User: The target is a tail assembly chaperone from Sphingomonadaceae, possibly a single domain of it.

Target sequence: MGSLKDVVVKRETVKTAGGDFTVGPLTASDILAIYVAHRGGLQSIFDAYKSGKDPAGIIIDIIATFPDIAAEVIARAADGDECDEATITTARTLDFGAQLDAIEKVGALTVSSVGGLGNLAALVERLAGSLNATMAQQESLSPDGSKTSASSAPSS

Starting binder sequence: NSRRERMRELIERLREIAREFYRIDEELQKPGLSEEEERRLYERTIDNLFKLMETLDKVQEVLAQ

Backbone model:
Amino acid sequence: MGSLKDVVVKRETVKTAGGDFTVGPLTASDILAIYVAHRGGLQSIFDAYKSGKDPAGIIIDIIATFPDIAAEVIARAADGDECDEATITTARTLDFGAQLDAIEKVGALTVSSVGGLGNLAALVERLAGSLNATMAQQESLSPDGSKTSASSAPSS
Amino acid sequence: NSRRERMRELIERLREIAREFYRIDEELQKPGLSEEEERRLYERTIDNLFKLMETLDKVQEVLAQ
Repeated sequence: MGSLKDVVVKRETVKTAGGDFTVGPLTASDILAIYVAHRGGLQSIFDAYKSGKDPAGIIIDIIATFPDIAAEVIARAADGDECDEATITTARTLDFGAQLDAIEKVGALTVSSVGGLGNLAALVERLAGSLNATMAQQESLSPDGSKTSASSAPSS
Repeated sequence: NSRRERMRELIERLREIAREFYRIDEELQKPGLSEEEERRLYERTIDNLFKLMETLDKVQEVLAQ
């Protein structure tokens, strides 16, 4: 049994006219943070995926239509916890070919990352548990004799 | 109470989404994956991520109403 410190995180090199950098996989926290910050744009991307648009076309759409999403994906994958506004600004200014290459590599790395998907699964389970607890708490705190729809928040 | 039942269904969908991520993660740990196998796992991950996003949208709608 190996320790977490022995796990080698695979990285890929992205070549640019201004220099090379490496990217790694997105973490579960990265994925959720990007989703929360860019929900509207990601919904549009999701709709295109469901309609059968190929993955390369989707990445092109991200870069062309949602450059802030593209920049954040690249920046988080490149610098991890060191990611700051300067990293995001640099990622936004990369040429199109470099952005496309970076995002394709980040996607592949994120899918193949053992720690990334396991951590994402655990995060999703934690969210499900929190929602379940919230539902149970509302049941006990609102033993509602009033059926006037005054319970304001919809329940199901 | 259909809204309470809907939230319960969404919670179960989140749990199934988590189980699928664990299954994909387990497959990715196998040595000697072919390029085709890796591509299929990539597609499964993307599909599951979109299911997650769709489910989170529905959870938010239920909580907002």

Expert: Every structure and effect described here comes from computational prediction of the interface, not from measurement.

User: The binder's M53 lies against the target's Y35 and forms a backbone hydrogen bond with it. What does M53F do?

Expert: It is predicted to stabilize the complex. F53 gives up the hydrogen bond but reaches the target's I31 and L42 as well as Y35. A broad aromatic ring probably fills this hydrophobic patch better than a slender methionine. The edit enters the parent sequence.

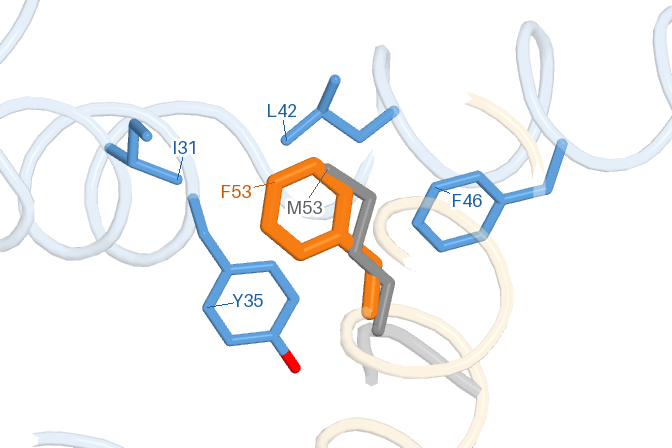
M53F near the target's I31, Y35, L42 and F46, with the old side chain gray, the new one orange and target residues blue. In every panel, a dashed line is a polar contact in that particular model; some don't hold up in repeat predictions, and the text doesn't count them.

User: What about Y22F with E54R? The binder's Y22 touches the target's G118 and A121 and hydrogen-bonds to E125, while E54 only grazes the target's F46 and K50.

Expert: The predicted effect is neutral, so the parent sequence stays. F22 keeps G118 and A121 but loses E125, and R54 puts a positive charge near the target's K50. Unless other changes compensate, neither the lost bond nor the repulsion seems to matter much.

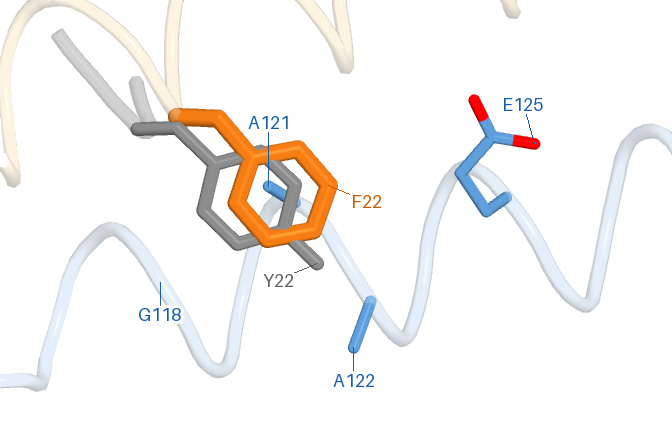
Y22F beside the target's G118, A121, A122 and E125.

User: A mutant combines F21E and T45I. The binder's F21 rests on the target's L117, L120 and A121, and T45 on V111 and L117. How does it fare?

Expert: The predicted effect is strongly negative, and both edits are dropped. E21 loses the target's L117, as do the binder's I24 and D25, while I45 loses V111. Placing a carboxylate among leucines is a likely cost, though the isoleucine may contribute too.

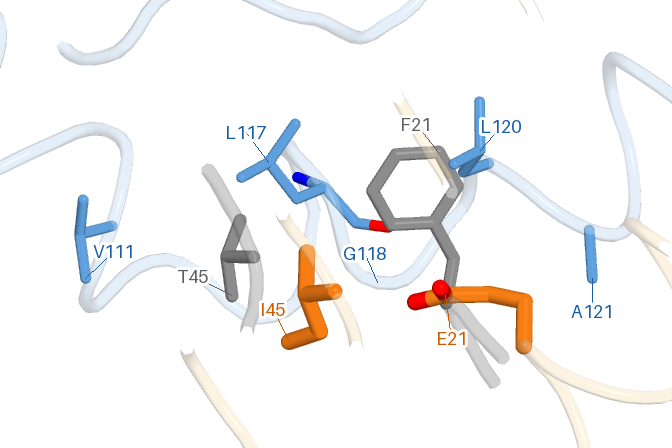
F21E and T45I with the target's V111, L117, L120 and A121.

User: In the parent sequence, R8 touches the target's M135 and forms a salt bridge with E139. What happens with R8M?

Expert: Predicted stability is essentially unchanged, and the parent sequence keeps R8. M8 loses both interactions and just brushes the target's N132. The salt bridge appears dispensable, perhaps because it lies at the edge of the interface, where water competes for charged groups.

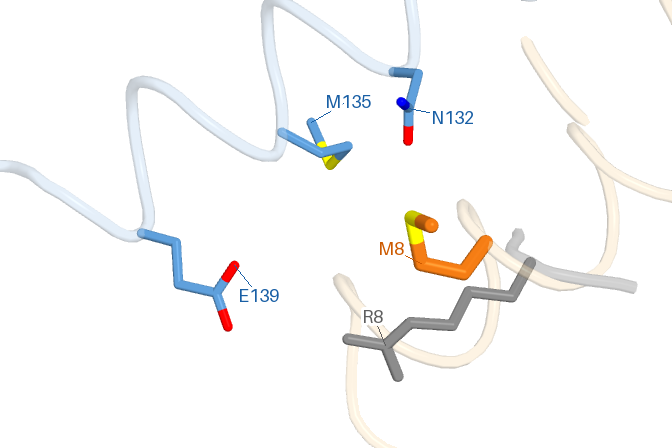
R8M near the target's N132, M135 and E139.

User: And L28A with Q60L? The binder's L28 contacts the target's V111, and Q60 has only a glancing contact with the target's R39.

Expert: Together they are predicted to stabilize the complex, and both join the parent sequence. L60 settles against the target's Y35 and R39, whereas A28 hardly reaches V111. Leucine may extend the nonpolar contact around Y35, using the hydrocarbon stem of R39, but neither edit is tested alone.

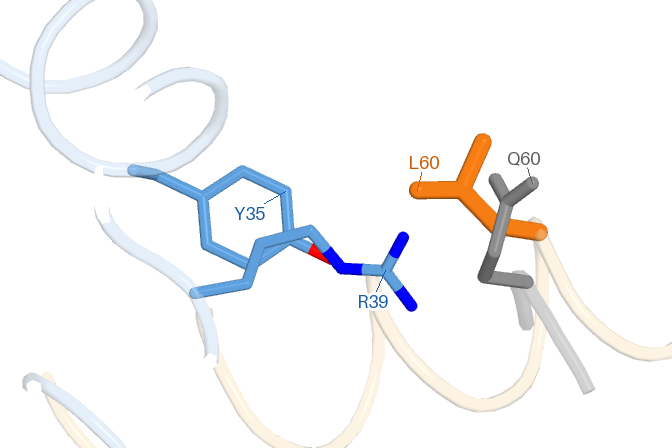
Q60L beside the target's Y35 and R39.

User: The binder's I11 sits against the target's A128, L131 and N132. Its D57 hydrogen-bonds to the target's Y35 and makes a salt bridge with R39. What do I11R and D57Y do?

Expert: They are predicted to destabilize the complex severely and are discarded. The binder shifts its pose. Y57 still touches the target's Y35 and R39, but without the hydrogen bonds or salt bridge, and R11 hydrogen-bonds to the backbone of A128. The cause could be the lost polar network, a bulky charge beside the target's L131, or both.

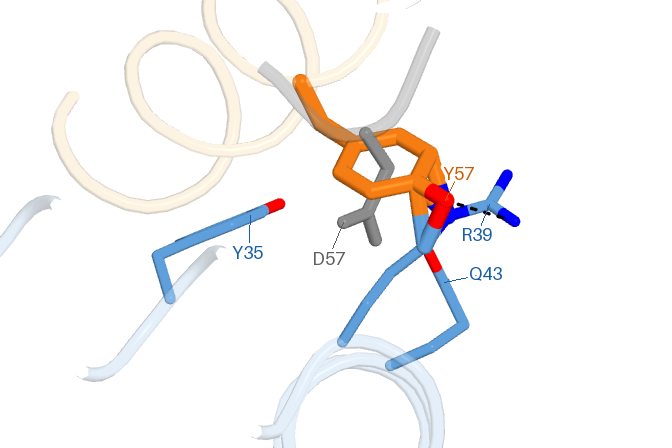
D57Y with the target's Y35, R39 and Q43.

User: How about I17V with D25N? The binder's I17 has no consistent contact with the target, and D25 lies against the target's L117 and G118.

Expert: The predicted effect is positive, so the parent sequence takes both. N25 keeps those contacts and adds a hydrogen bond to the backbone of the target's V114. Nearby, the binder's Q29 gains one to the backbone of S113. Unlike aspartate, asparagine can donate a side-chain hydrogen bond, which plausibly suits this loop. V17 still makes no steady contact, though an indirect contribution remains possible.

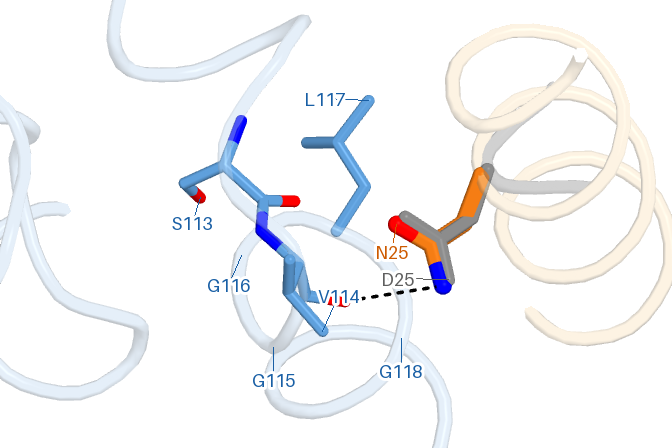
D25N alongside the target's residues S113 to G118.

User: Suppose R8H comes with I11V. The binder's R8 meets the target's M135 and E139, and I11 meets A128, L131 and N132.

Expert: No real change is predicted, and neither edit is kept. H8 only skims the target's N132 and E139, and V11 retains just A128. The binder's M7 now reaches the target's L131, which may make up for the shorter side chain at position 11.

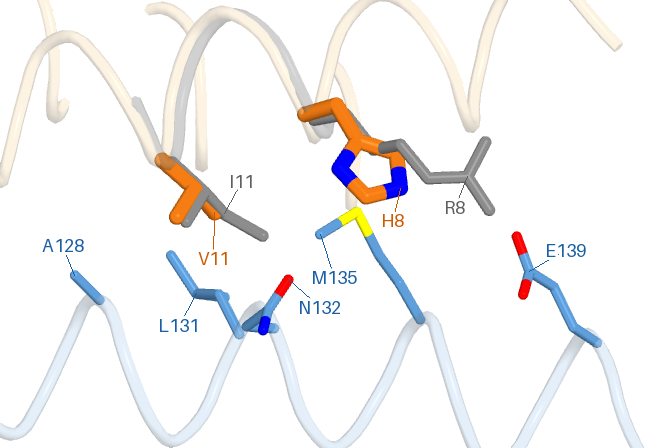
I11V and R8H near the target's A128, L131, N132, M135 and E139.

User: The binder's R15 makes only faint contact with the target's A128, G129 and N132. What is predicted for R15I?

Expert: The effect is neutral, leaving the parent sequence as it is. I15 merely grazes the target's A128, so it probably sits too far out to bury much nonpolar surface. The binder's R8 also loses its contacts with M135 and E139, again at no evident cost.

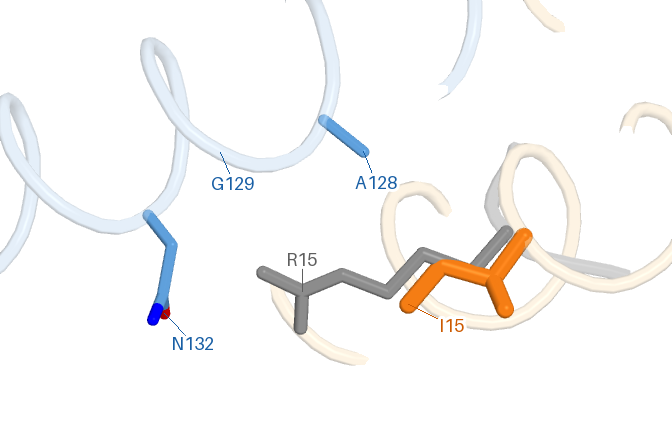
R15I beside the target's A128, G129 and N132.

User: What about Y42Q and L49M? The binder's Y42 rests on the target's P55 and G107, while L49 lightly touches I31 and L120.

Expert: A large destabilization is predicted, and the mutant is set aside. M49 makes fuller contact with the target's I31 and L120, but Q42 trades P55 and G107 for V111. The binder's N25 also loses its hydrogen bond to V114. A flat ring may fit against proline and glycine better than a flexible amide, although crowding by methionine could also be responsible.

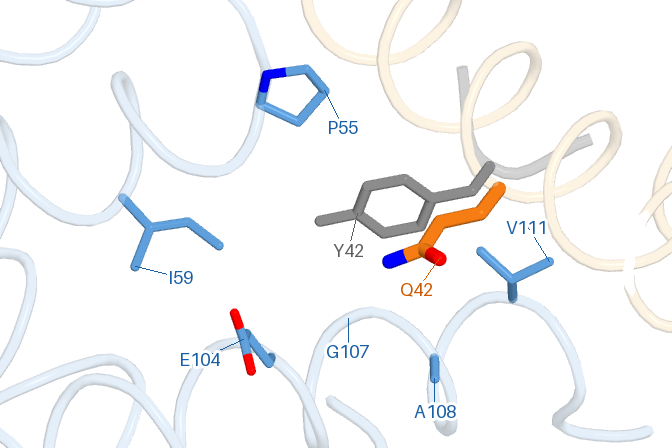
Y42Q with the target's P55, G107, A108 and V111.

User: What does R8W do, replacing the binder arginine that touches the target's M135 and pairs with E139?

Expert: Its predicted effect is negligible, so it is not adopted. W8 lies against the target's N132 and M135, with no salt bridge. Given the similar results with methionine and histidine, position 8 seems to contribute little whatever its size or charge.

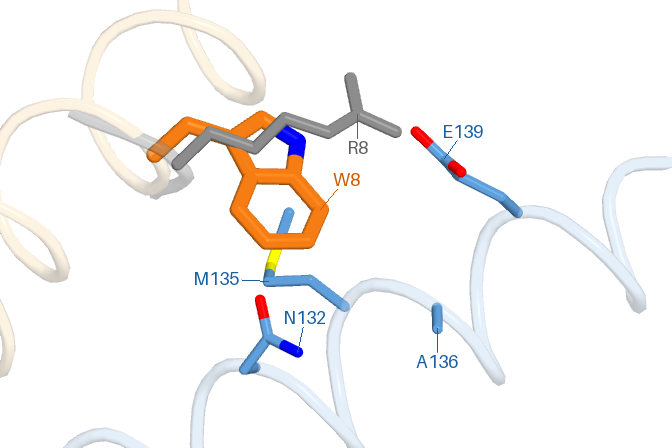
R8W near the target's N132, M135, A136 and E139.

User: N25D and F53M restore two starting residues. The binder's N25 hydrogen-bonds to the target's V114 and touches L117 and G118, while F53 contacts I31, Y35 and L42. What follows?

Expert: This pair is predicted to destabilize the complex greatly, so the parent sequence retains N25 and F53. D25 holds only the target's L117, and the binder's Q29 loses its hydrogen bonds to the backbone of S112 and S113. M53 keeps only Y35. This fits the earlier gains at both sites, without showing how the loss divides between them.

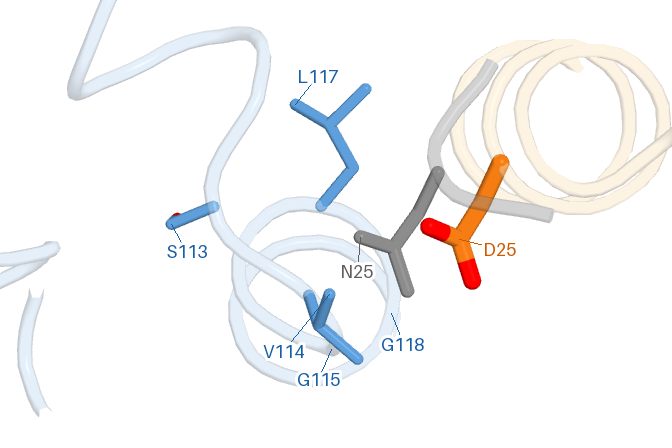
N25D alongside the target's S113, V114, G115, L117 and G118.

User: The binder's L52 lies against the target's V124. How does L52H fare?

Expert: The predicted effect is sharply negative, and L52 stays. H52 still touches the target's V124, but farther away the binder's N25 loses V114 and G118, and A28 loses V111. A polar ring probably fits poorly in this nonpolar setting and may disturb how the binder's helices sit on the target.

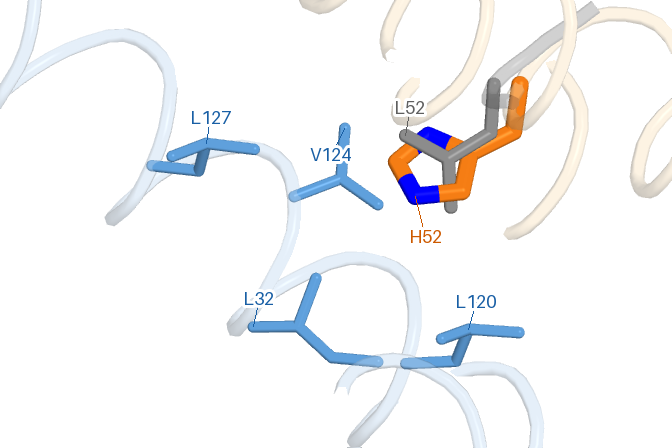
L52H among the target's L32, L120, V124 and L127.

User: Consider R4Q with F50E. The binder's R4 touches the target's M135 and E139 and hydrogen-bonds to the backbone of Q138. F50 sits against the target's I45, F46 and Y49.

Expert: The complex is predicted to be heavily destabilized, so neither edit is carried forward. Q4 scarcely reaches the target's M135 and E139. E50 keeps F46 and forms a salt bridge with the target's K50, but loses I45 and Y49 and approaches the target's negatively charged D47. The bridge probably cannot repay the lost hydrophobic contact and the repulsion, though R4Q may share the blame.

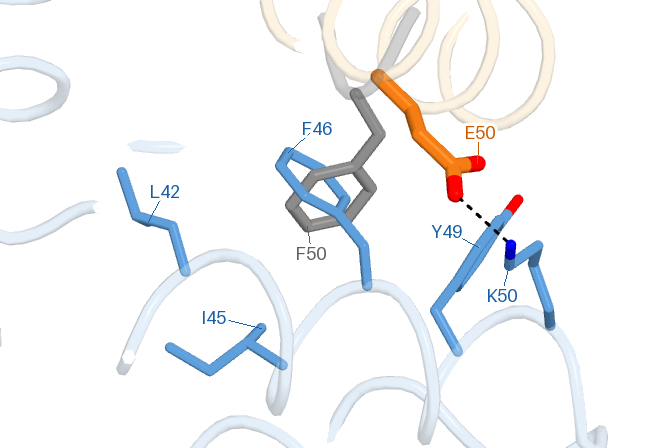
F50E with the target's I45, F46, Y49 and K50.

User: What happens with F21L, where the binder's phenylalanine covers the target's L117, L120 and A121?

Expert: Predicted stability stays about level, and the parent sequence keeps F21. L21 reaches the same target residues, although the binder's Y22 loses its hold on E125. Set beside the mutant containing F21E, this suggests that the site needs a hydrophobic side chain, though not necessarily an aromatic one.

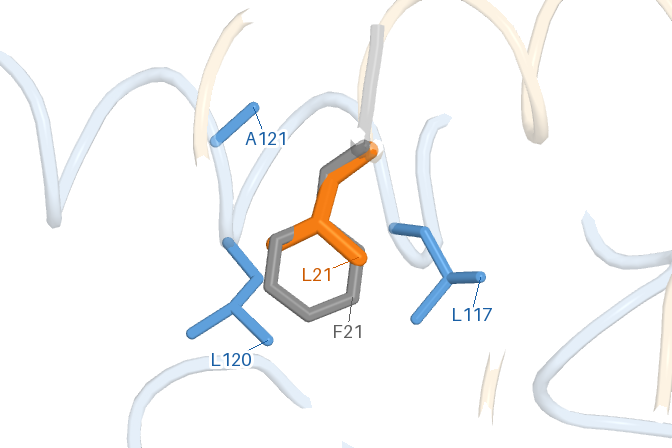
F21L against the target's L117, L120 and A121.

User: And D47F with F50W? The binder's D47 hydrogen-bonds to the target's Y49, and F50 contacts I45, F46 and Y49.

Expert: The predicted effect is neutral, and neither is retained. F47 loses the target's Y49 and only brushes G52. W50 keeps just F46, which the binder's F53 now also touches. A large aromatic at position 50 may preserve enough nonpolar contact, though the contacts alone do not explain why losing Y49 costs so little.

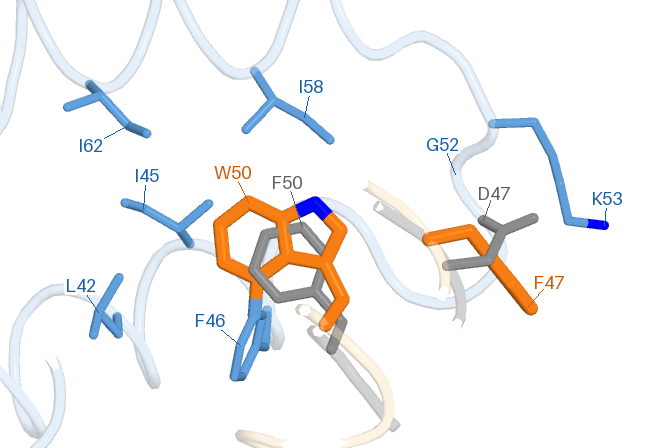
F50W and D47F near the target's I45, F46 and G52.

User: The binder's R4 meets the target's M135 and E139 and the backbone of Q138. What does R4Y do?

Expert: It is predicted to make little difference, so the parent sequence stands. Y4 still lies against the target's M135 and E139, but the hydrogen bond to Q138 disappears, as does the salt bridge from the binder's R8. Positive charge seems unnecessary at position 4.

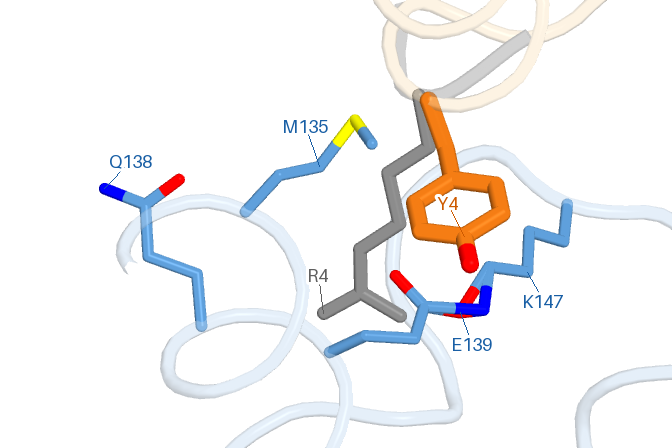
R4Y beside the target's M135, Q138 and E139.

User: Which design comes out best overall, and what does this target want from a binder?

Expert: The best carries I17V, D25N, L28A, M53F and Q60L. It is predicted to form a far more stable complex than the starting design, with a confidently modelled interface.

Its sequence is: NSRRERMRELIERLREVAREFYRINEEAQKPGLSEEEERRLYERTIDNLFKLFETLDKVLEVLAQ

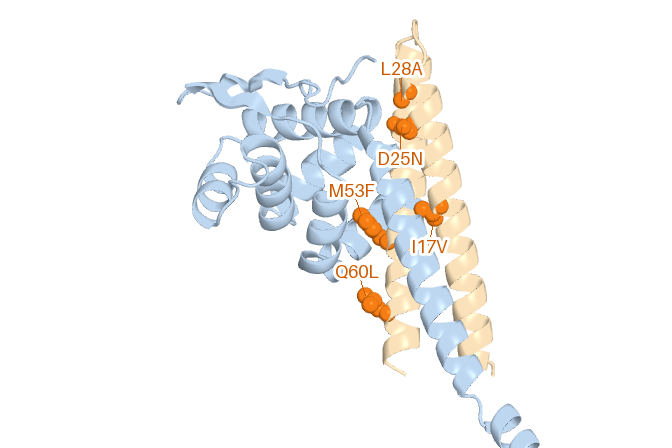
The final complex, with the target pale blue, the binder pale orange and side chains that differ from the start as orange spheres.

The predictions favor a largely hydrophobic face across two binder helices. The clearest single-edit evidence supports phenylalanine at position 53, against the target's I31, Y35 and L42, and leucine at 52, against V124. At 21, either phenylalanine or leucine suits the target's L117 and L120.

Paired edits give less certain support for an aromatic at 50 by the target's F46, tyrosine at 42 by P55 and G107, leucine at 60 by Y35, and isoleucine or valine at 11 by A128. They also favor polar groups with specific partners: the binder's N25 at the target's loop around V114, and the binder's D57 at Y35 and R39.

Binder positions 4, 8 and 15 appear tolerant, and extra nonpolar bulk there brings no predicted gain. The main thing to avoid is a polar or charged side chain in the hydrophobic face: histidine at 52 is predicted to be very costly, as are the mutants with glutamate at 21 or 50, arginine at 11 or glutamine at 42.